The target is the glycine cleavage system protein GcvH from Syntrophomonadaceae: MYIPEELLYDKNNYWVKVMGEEVLIGLTEYGQSTTGDILYLELVPEDTVLPRGEQFGSIESGKWVGQLTAPVSGVVVERNRDIEASPRQVNAHPYEQGWLVRVKLIDPGELESLMGAADYTRWVEEQIRLDEEDEVAL

The starting design is an 87-residue minibinder: SDFATEEERRELRRLIREIRELAEKYMRPEYLPEMKRMLRILARDPDDSRLARKIYRILRSSPHFQEFRRVFRRYIRVLQRARRRNQ

In silico complex, binder last:
């Protein structure tokens, strides 16, 4: 499982790359792996104001329909139009071509609630362990 | 039928309904009828480990699996209590 040291993470499996007053946002390798092959992806347009936790896109994969939810509050400055045309780039290159939106931060203090790579790694390992325990217990 | 108390069967049915409601929210419509069928069968025989694991593995593939897991953990606790009593 690859988890870059320089990124921040949340419990919805988004990575956040800090670039001054802006951030780049995408799904982690773990996040895309649990989602499965992405069949359809639609992102909100540039200039959309995103409160933390609000929808910034929609996603369809396998048997599931879902929402992409903002890990931090901001204004969308760029959406990745290439990913809407080729959603499997999120699966193949989640940290590279698979980025989703670039956002100008409204509240930089929200970054303090995100996990670093070590904390996110421990959290992912715990989720995997819980899944195995649940299957045995059923 | 003596596997679980009436109260436990009521709780297991409530938990299975919660799973169905989450599936209705997140699952694509073409897959929902078969999931609902499996959940109805499980509600009649909550001690069916093969079916429960099959359902679990399908739900595990959801990006929303954490919501499903919370319900399954309560389900497992009820099952474990009933199983210990019937040893």
């Amino acid at each position: 499982m690859y988890i870059p040291e320089e990124l921040l993470y949340d419990k919805n499996n988004y990575w956040v790359k800090v670039m001054g007053e802006e951030v780049l946002i995408g799904l982690t390798e773990y996040g895309q792996s649990t989602t499965g092959d992405i069949l359809y992806l639609e992102l909100v347009p540039e200039d959309t104001v995103l409160p933390r936790g609000e929808q910034f896109g929609s996603i369809e994969s396998g048997k599931w329909v879902g929402q992409l939810t903002a890990p931090v509050s901001g204004v969308v400055v760029e959406r990745n139009r290439d990913i809407e045309a080729s959603p499997r780039q999120v699966n193949a290159h989640p940290y590279e071509q698979g980025w989703l939106v670039r956002v100008k931060l409204i509240d930089p203090g929200e970054l303090e609630s995100l996990m670093g790579a070590a904390d996110y790694t421990r959290w992912v390992e715990e989720q995997i362990r819980l899944d195995e325990e649940d299957e045995v217990a059923l | 039928s003596d596997f679980a108390t009436e109260e436990e069967r009521r709780e297991l049915r409530r938990l299975i309904r919660e799973i169905r409601e989450l599936a209705e929210k997140y699952m694509r419509p073409e897959y929902l009828p078969e999931m609902k069928r499996m959940l109805r069968i499980l509600a009649r025989d909550p001690d069916d480990s093969r079916l429960a694991r099959k359902i679990y593995r399908i739900l595990r593939s959801s990006p929303h699996f954490q919501e499903f897991r919370r319900v399954f953990r309560r389900y497992i606790r009820v099952l474990q209590r009933a199983r210990r009593r019937n040893q």

The site includes a target loop and strand around Lys63 and Trp64, and an acidic C-terminal helix bearing Asp131, Asp134 and Glu135, followed by Leu138. The binder surrounds Trp64 and lays its third and fourth helices against the acidic stretch. All structures and binding outcomes here are computed, not measured. Each variant is compared with the template, the best design up to that point.

With p.Met27Arg, the predicted effect is negative. This binder loop position still touches the target's Trp64, but now puts a positive charge beside the target's Lys63. Repulsion is a likely cause.

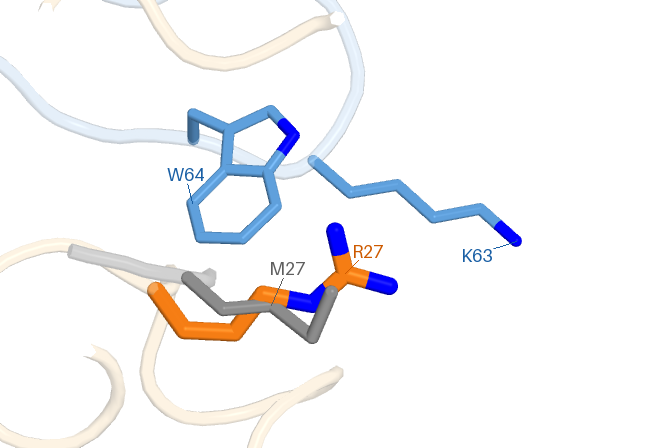
The p.Met27Arg swap near the target's Lys63 and Trp64, with the old side chain gray, the new one orange and target residues blue. Only one of the repeated predictions is pictured each time, with dashes for its possible hydrogen bonds; the text counts only contacts that most of the models share.

The p.Arg53His variant is predicted to bind more weakly. From helix 3, arginine hydrogen-bonds to the target backbone at Glu135 and Val136 and rests against Leu138. Histidine loses the Val136 bond, and the binder's Ala52 and Tyr75 lose touch with Leu138. A long, positive side chain probably suits this acidic helix end better.

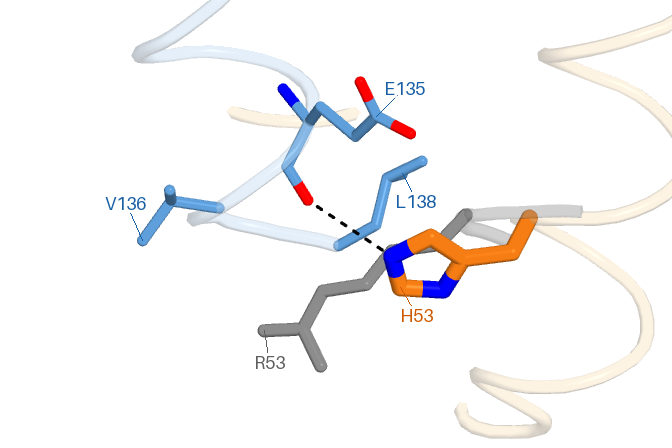
Position 53 in p.Arg53His, with the target's Glu135, Val136 and Leu138.

Swapping in p.Phe65Ala leaves predicted binding about the same. This helix 4 phenylalanine only grazes the target's Asp131, and alanine makes no lasting contact, so there seems little to lose.

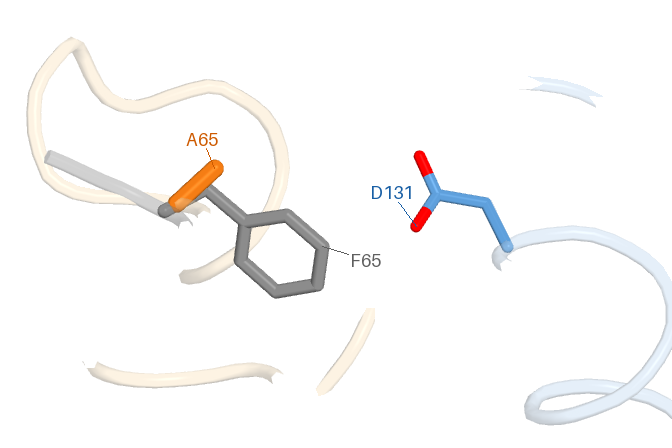
The p.Phe65Ala swap beside the target's Asp131.

The p.Tyr56Leu variant outperforms the template in silico. In helix 3, tyrosine hydrogen-bonds to the target's Asp134 and lies against Asp134, Glu135 and Leu138. Leucine keeps only the Leu138 contact, while the binder's Ile58 gains a backbone hydrogen bond to the target's Trp64. A compact nonpolar group may fit here better than a ring crowded against acids. Leu56 is carried forward.

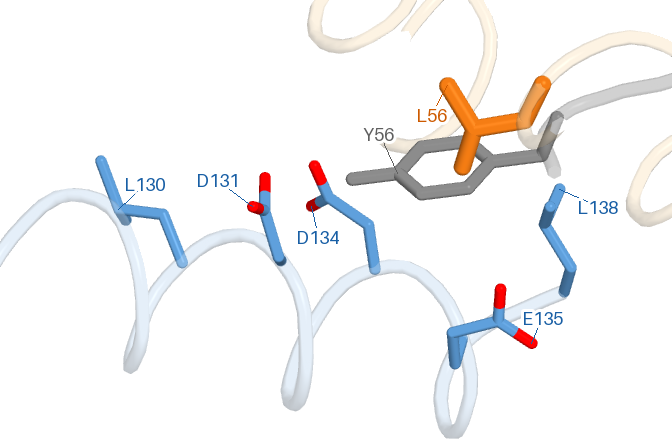
A close-up of p.Tyr56Leu with the target's Leu130, Asp131, Asp134, Glu135 and Leu138.

Introducing p.Ser62Asn is predicted to diminish binding. This binder loop position stays against the target's Trp64 and adds a backbone hydrogen bond to Thr34. However, the binder's Arg60 loses its salt bridge to the target's Asp131, which hints that the larger residue disturbs its neighbors.

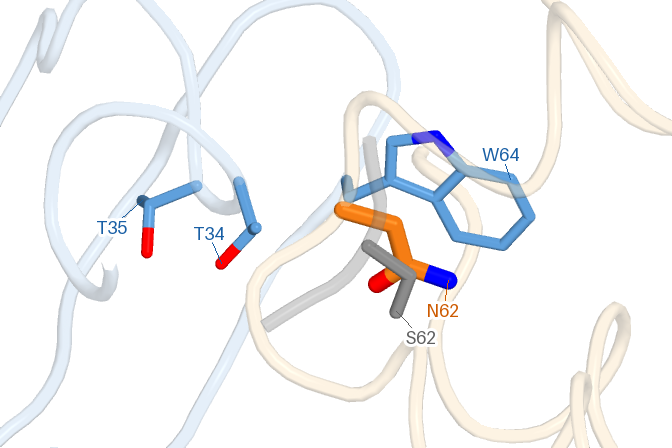
The p.Ser62Asn swap with the target's Thr34, Thr35 and Trp64.

For p.Pro63Ser, the predicted effect is neutral. In the same loop, proline leans on the target's Trp64, whereas serine merely brushes Thr35 and Gly66. Neither the proline's contact nor its rigidity appears essential.

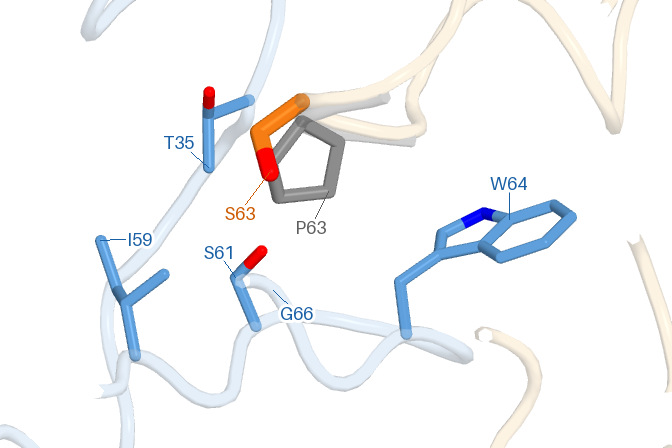
Position 63 in p.Pro63Ser, with the target's Thr35, Ile59, Ser61, Trp64 and Gly66.

The p.Phe72Leu variant performs on a par with the template in silico. Both side chains reach from helix 4 to the target's Leu138, and leucine also touches Asp134. Nonpolar contact seems sufficient, with or without a ring.

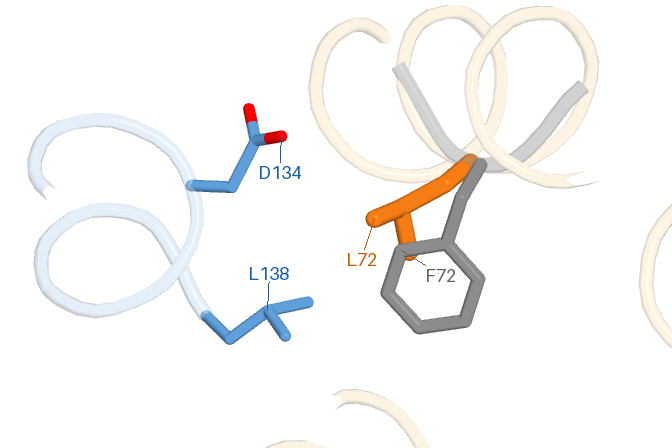
The p.Phe72Leu swap near the target's Asp134 and Leu138.

With p.Ser61Asn, the design is predicted to bind more tightly. At the end of helix 3, serine hydrogen-bonds to the target's Trp64. Asparagine bonds to the backbone of Thr34 instead, and the binder's Pro63 gains contact with the target's Gly66. The longer amide may anchor this loop better. Asn61 joins Leu56 in the template.

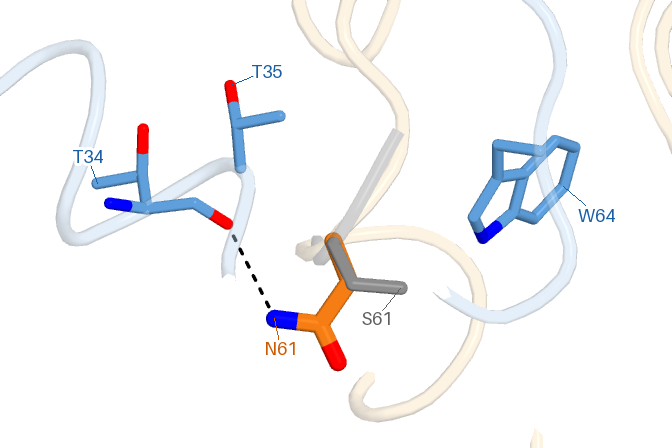
A view of p.Ser61Asn with the target's Thr34, Thr35 and Trp64.

The predicted effect of p.Leu56Glu is strongly negative. Glutamate still touches the target's Leu138, but brings a negative charge toward an already acidic helix. The binder's Arg53 and Arg57 lose, respectively, their hydrogen bond and salt bridge to the target's Glu135. Charge repulsion is a plausible explanation, and fits leucine's advantage here.

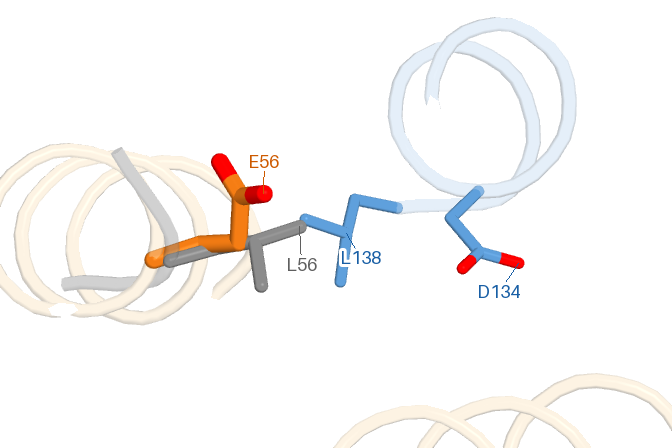
The p.Leu56Glu swap beside the target's Asp134 and Leu138.

Predicted binding is essentially unchanged by p.Arg83Gln. Late in helix 4, arginine hydrogen-bonds to the backbone of the target's Ala137, a residue that glutamine hardly reaches. This peripheral bond looks dispensable.

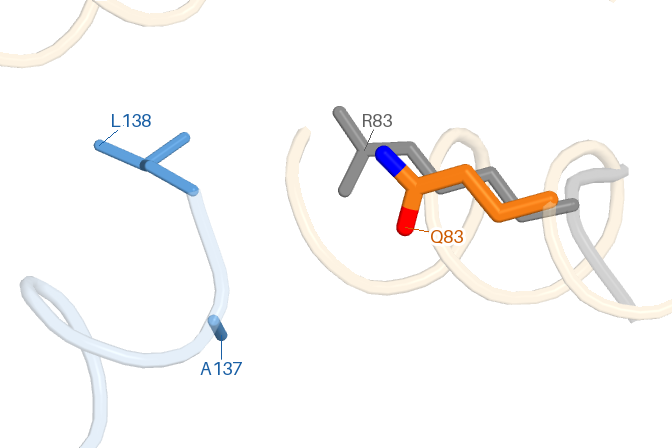
Position 83 in p.Arg83Gln, with the target's Ala137 and Leu138.

The p.His64Tyr variant underperforms by a wide margin in silico. The binder's loop histidine sits against the target's Gly66 and Gln67 and hydrogen-bonds to the Gln67 backbone. Tyrosine retains that bond but loses the packing against Gln67. The hydrogen bonds from the binder's Ile58 and Asn61 also disappear, so the bigger ring may displace the whole segment.

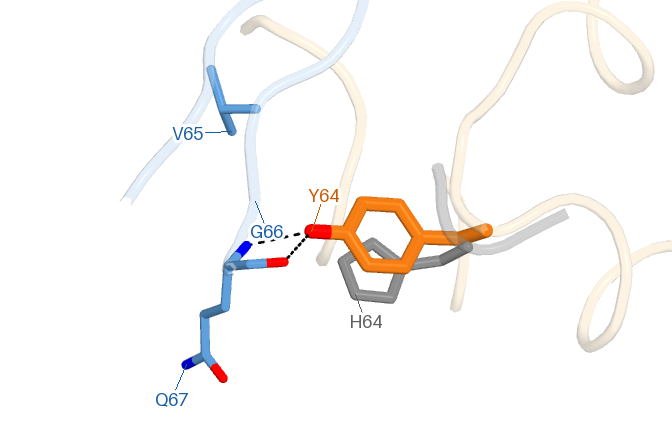
The p.His64Tyr swap with the target's Val65, Gly66 and Gln67.

Making p.Pro63Trp is predicted to boost binding. In the current template, proline touches the target's Ile59, Trp64 and Gly66. Tryptophan gives up Trp64, keeps the other contacts, and extends to Asn13, Tyr14, Leu27, Gly31, Thr35 and Leu68. It appears to fill a partly hydrophobic pocket that both proline and serine are too small to occupy. The template now carries Trp63 as well.

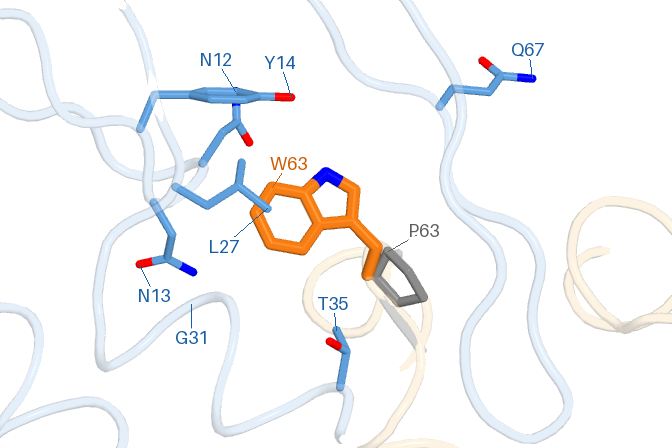
A close-up of p.Pro63Trp with the target's Asn12, Asn13, Tyr14, Leu27, Gly31, Thr35 and Gln67.

For p.Arg60Tyr, the predicted effect is negative. This helix 3 arginine forms salt bridges with the target's Asp131 and Glu135. Tyrosine touches Asp131 and hydrogen-bonds to Asp134, but cannot replace the charge pairing. The binder's Ile58 and Asn61 also lose their hydrogen bonds, which may add to the cost.

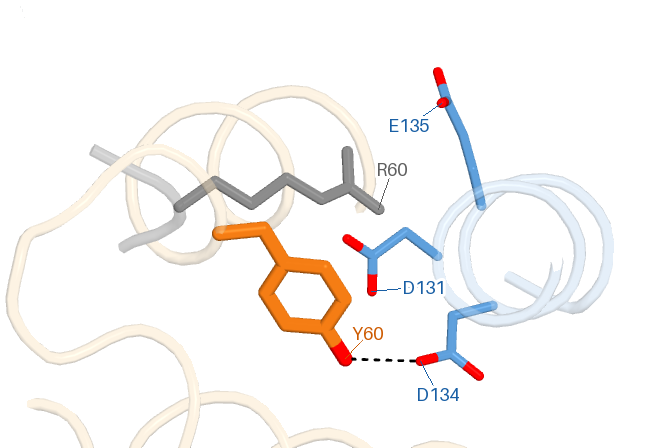
The p.Arg60Tyr swap among the target's Asp131, Asp134 and Glu135.

The p.Phe68Trp variant is predicted to bind more weakly. Either ring reaches from helix 4 to the target's Trp64, and the only contact lost is between the binder's Trp63 and the target's Asn13. Crowding is possible, but the contacts do not clearly explain the result.

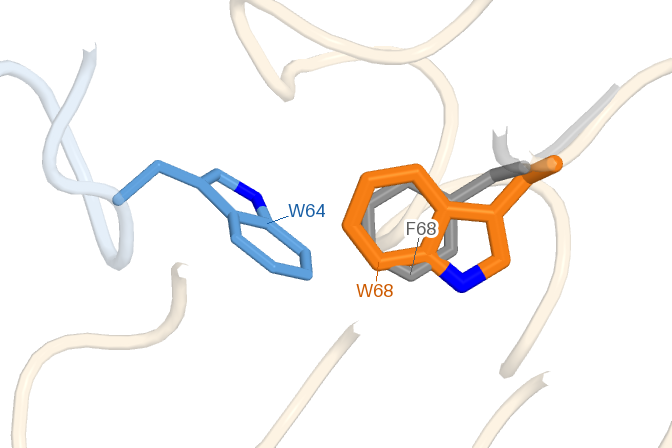
Position 68 in p.Phe68Trp, beside the target's Trp64.

Swapping in p.Tyr31Val is predicted to diminish binding. Both residues contact the target's Lys63 from helix 2. With valine, though, the binder's Ile58 stops packing against the target's Trp64, and the binder's Trp63 loses the target's Asn13 and Tyr14. The tyrosine's bulk may help hold the binder in position.

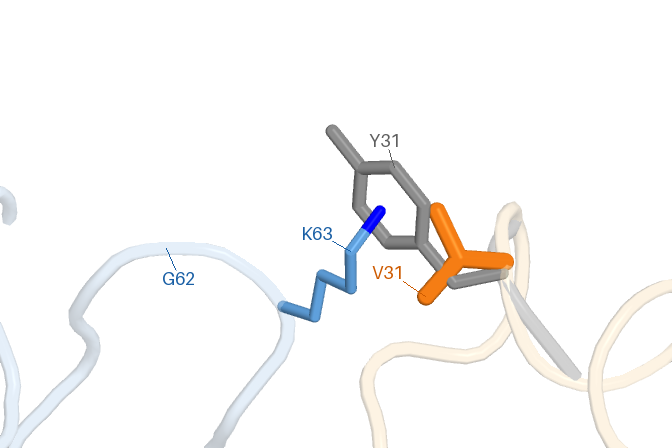
The p.Tyr31Val swap near the target's Gly62 and Lys63.

With p.Arg28Lys, predicted binding holds steady. In this binder loop, lysine preserves arginine's salt bridge to the target's Glu60, its hydrogen bonds to the Gly62 and Lys63 backbone, and its packing against Lys63 and Trp64. Either positive side chain appears to serve.

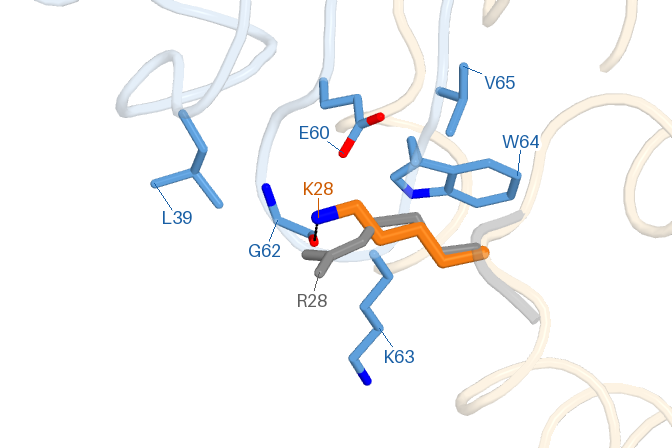
A view of p.Arg28Lys with the target's Leu39, Glu60, Gly62, Lys63, Trp64 and Val65.

The best design overall is p.Tyr56Leu/p.Ser61Asn/p.Pro63Trp. It far outperforms the starting design in silico, and its interface is predicted with confidence.

Its sequence is: SDFATEEERRELRRLIREIRELAEKYMRPEYLPEMKRMLRILARDPDDSRLARKILRILRNSWHFQEFRRVFRRYIRVLQRARRRNQ

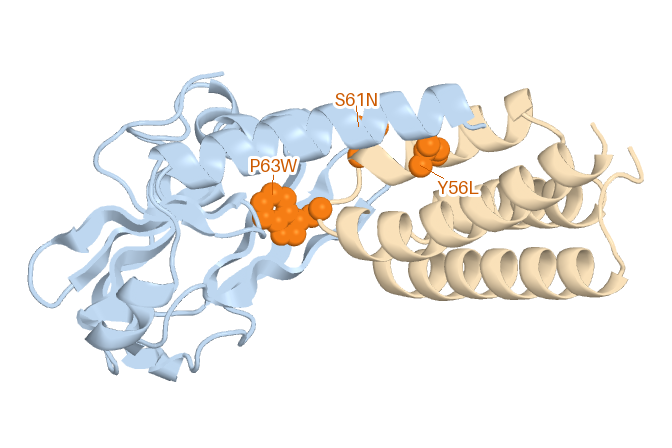
The final complex, with the target pale blue, the binder pale orange and the side chains that differ from the start as orange spheres.

For this target, the predictions favor a large aromatic at binder position 63, reaching the pocket around the target's Tyr14, Leu27 and Leu68. Beside it, they favor asparagine at 61 to bond with the target's Thr34 backbone, a small serine at 62 and histidine at 64. Around the target's Lys63 and Trp64, they favor keeping the binder's Met27, Tyr31 and Phe68, with arginine or lysine at 28 facing the target's Glu60.

Along the acidic helix, the predictions favor arginines at binder positions 53 and 60, leucine at 56, and phenylalanine or leucine at 72 against the target's Leu138. Binder positions 65 and 83 tolerate the smaller residues tried. The changes predicted to cost most are an acid at 56 and tyrosine at 64. Also best avoided are a positive charge at 27, extra bulk at 62 or 68, and a smaller side chain at 31.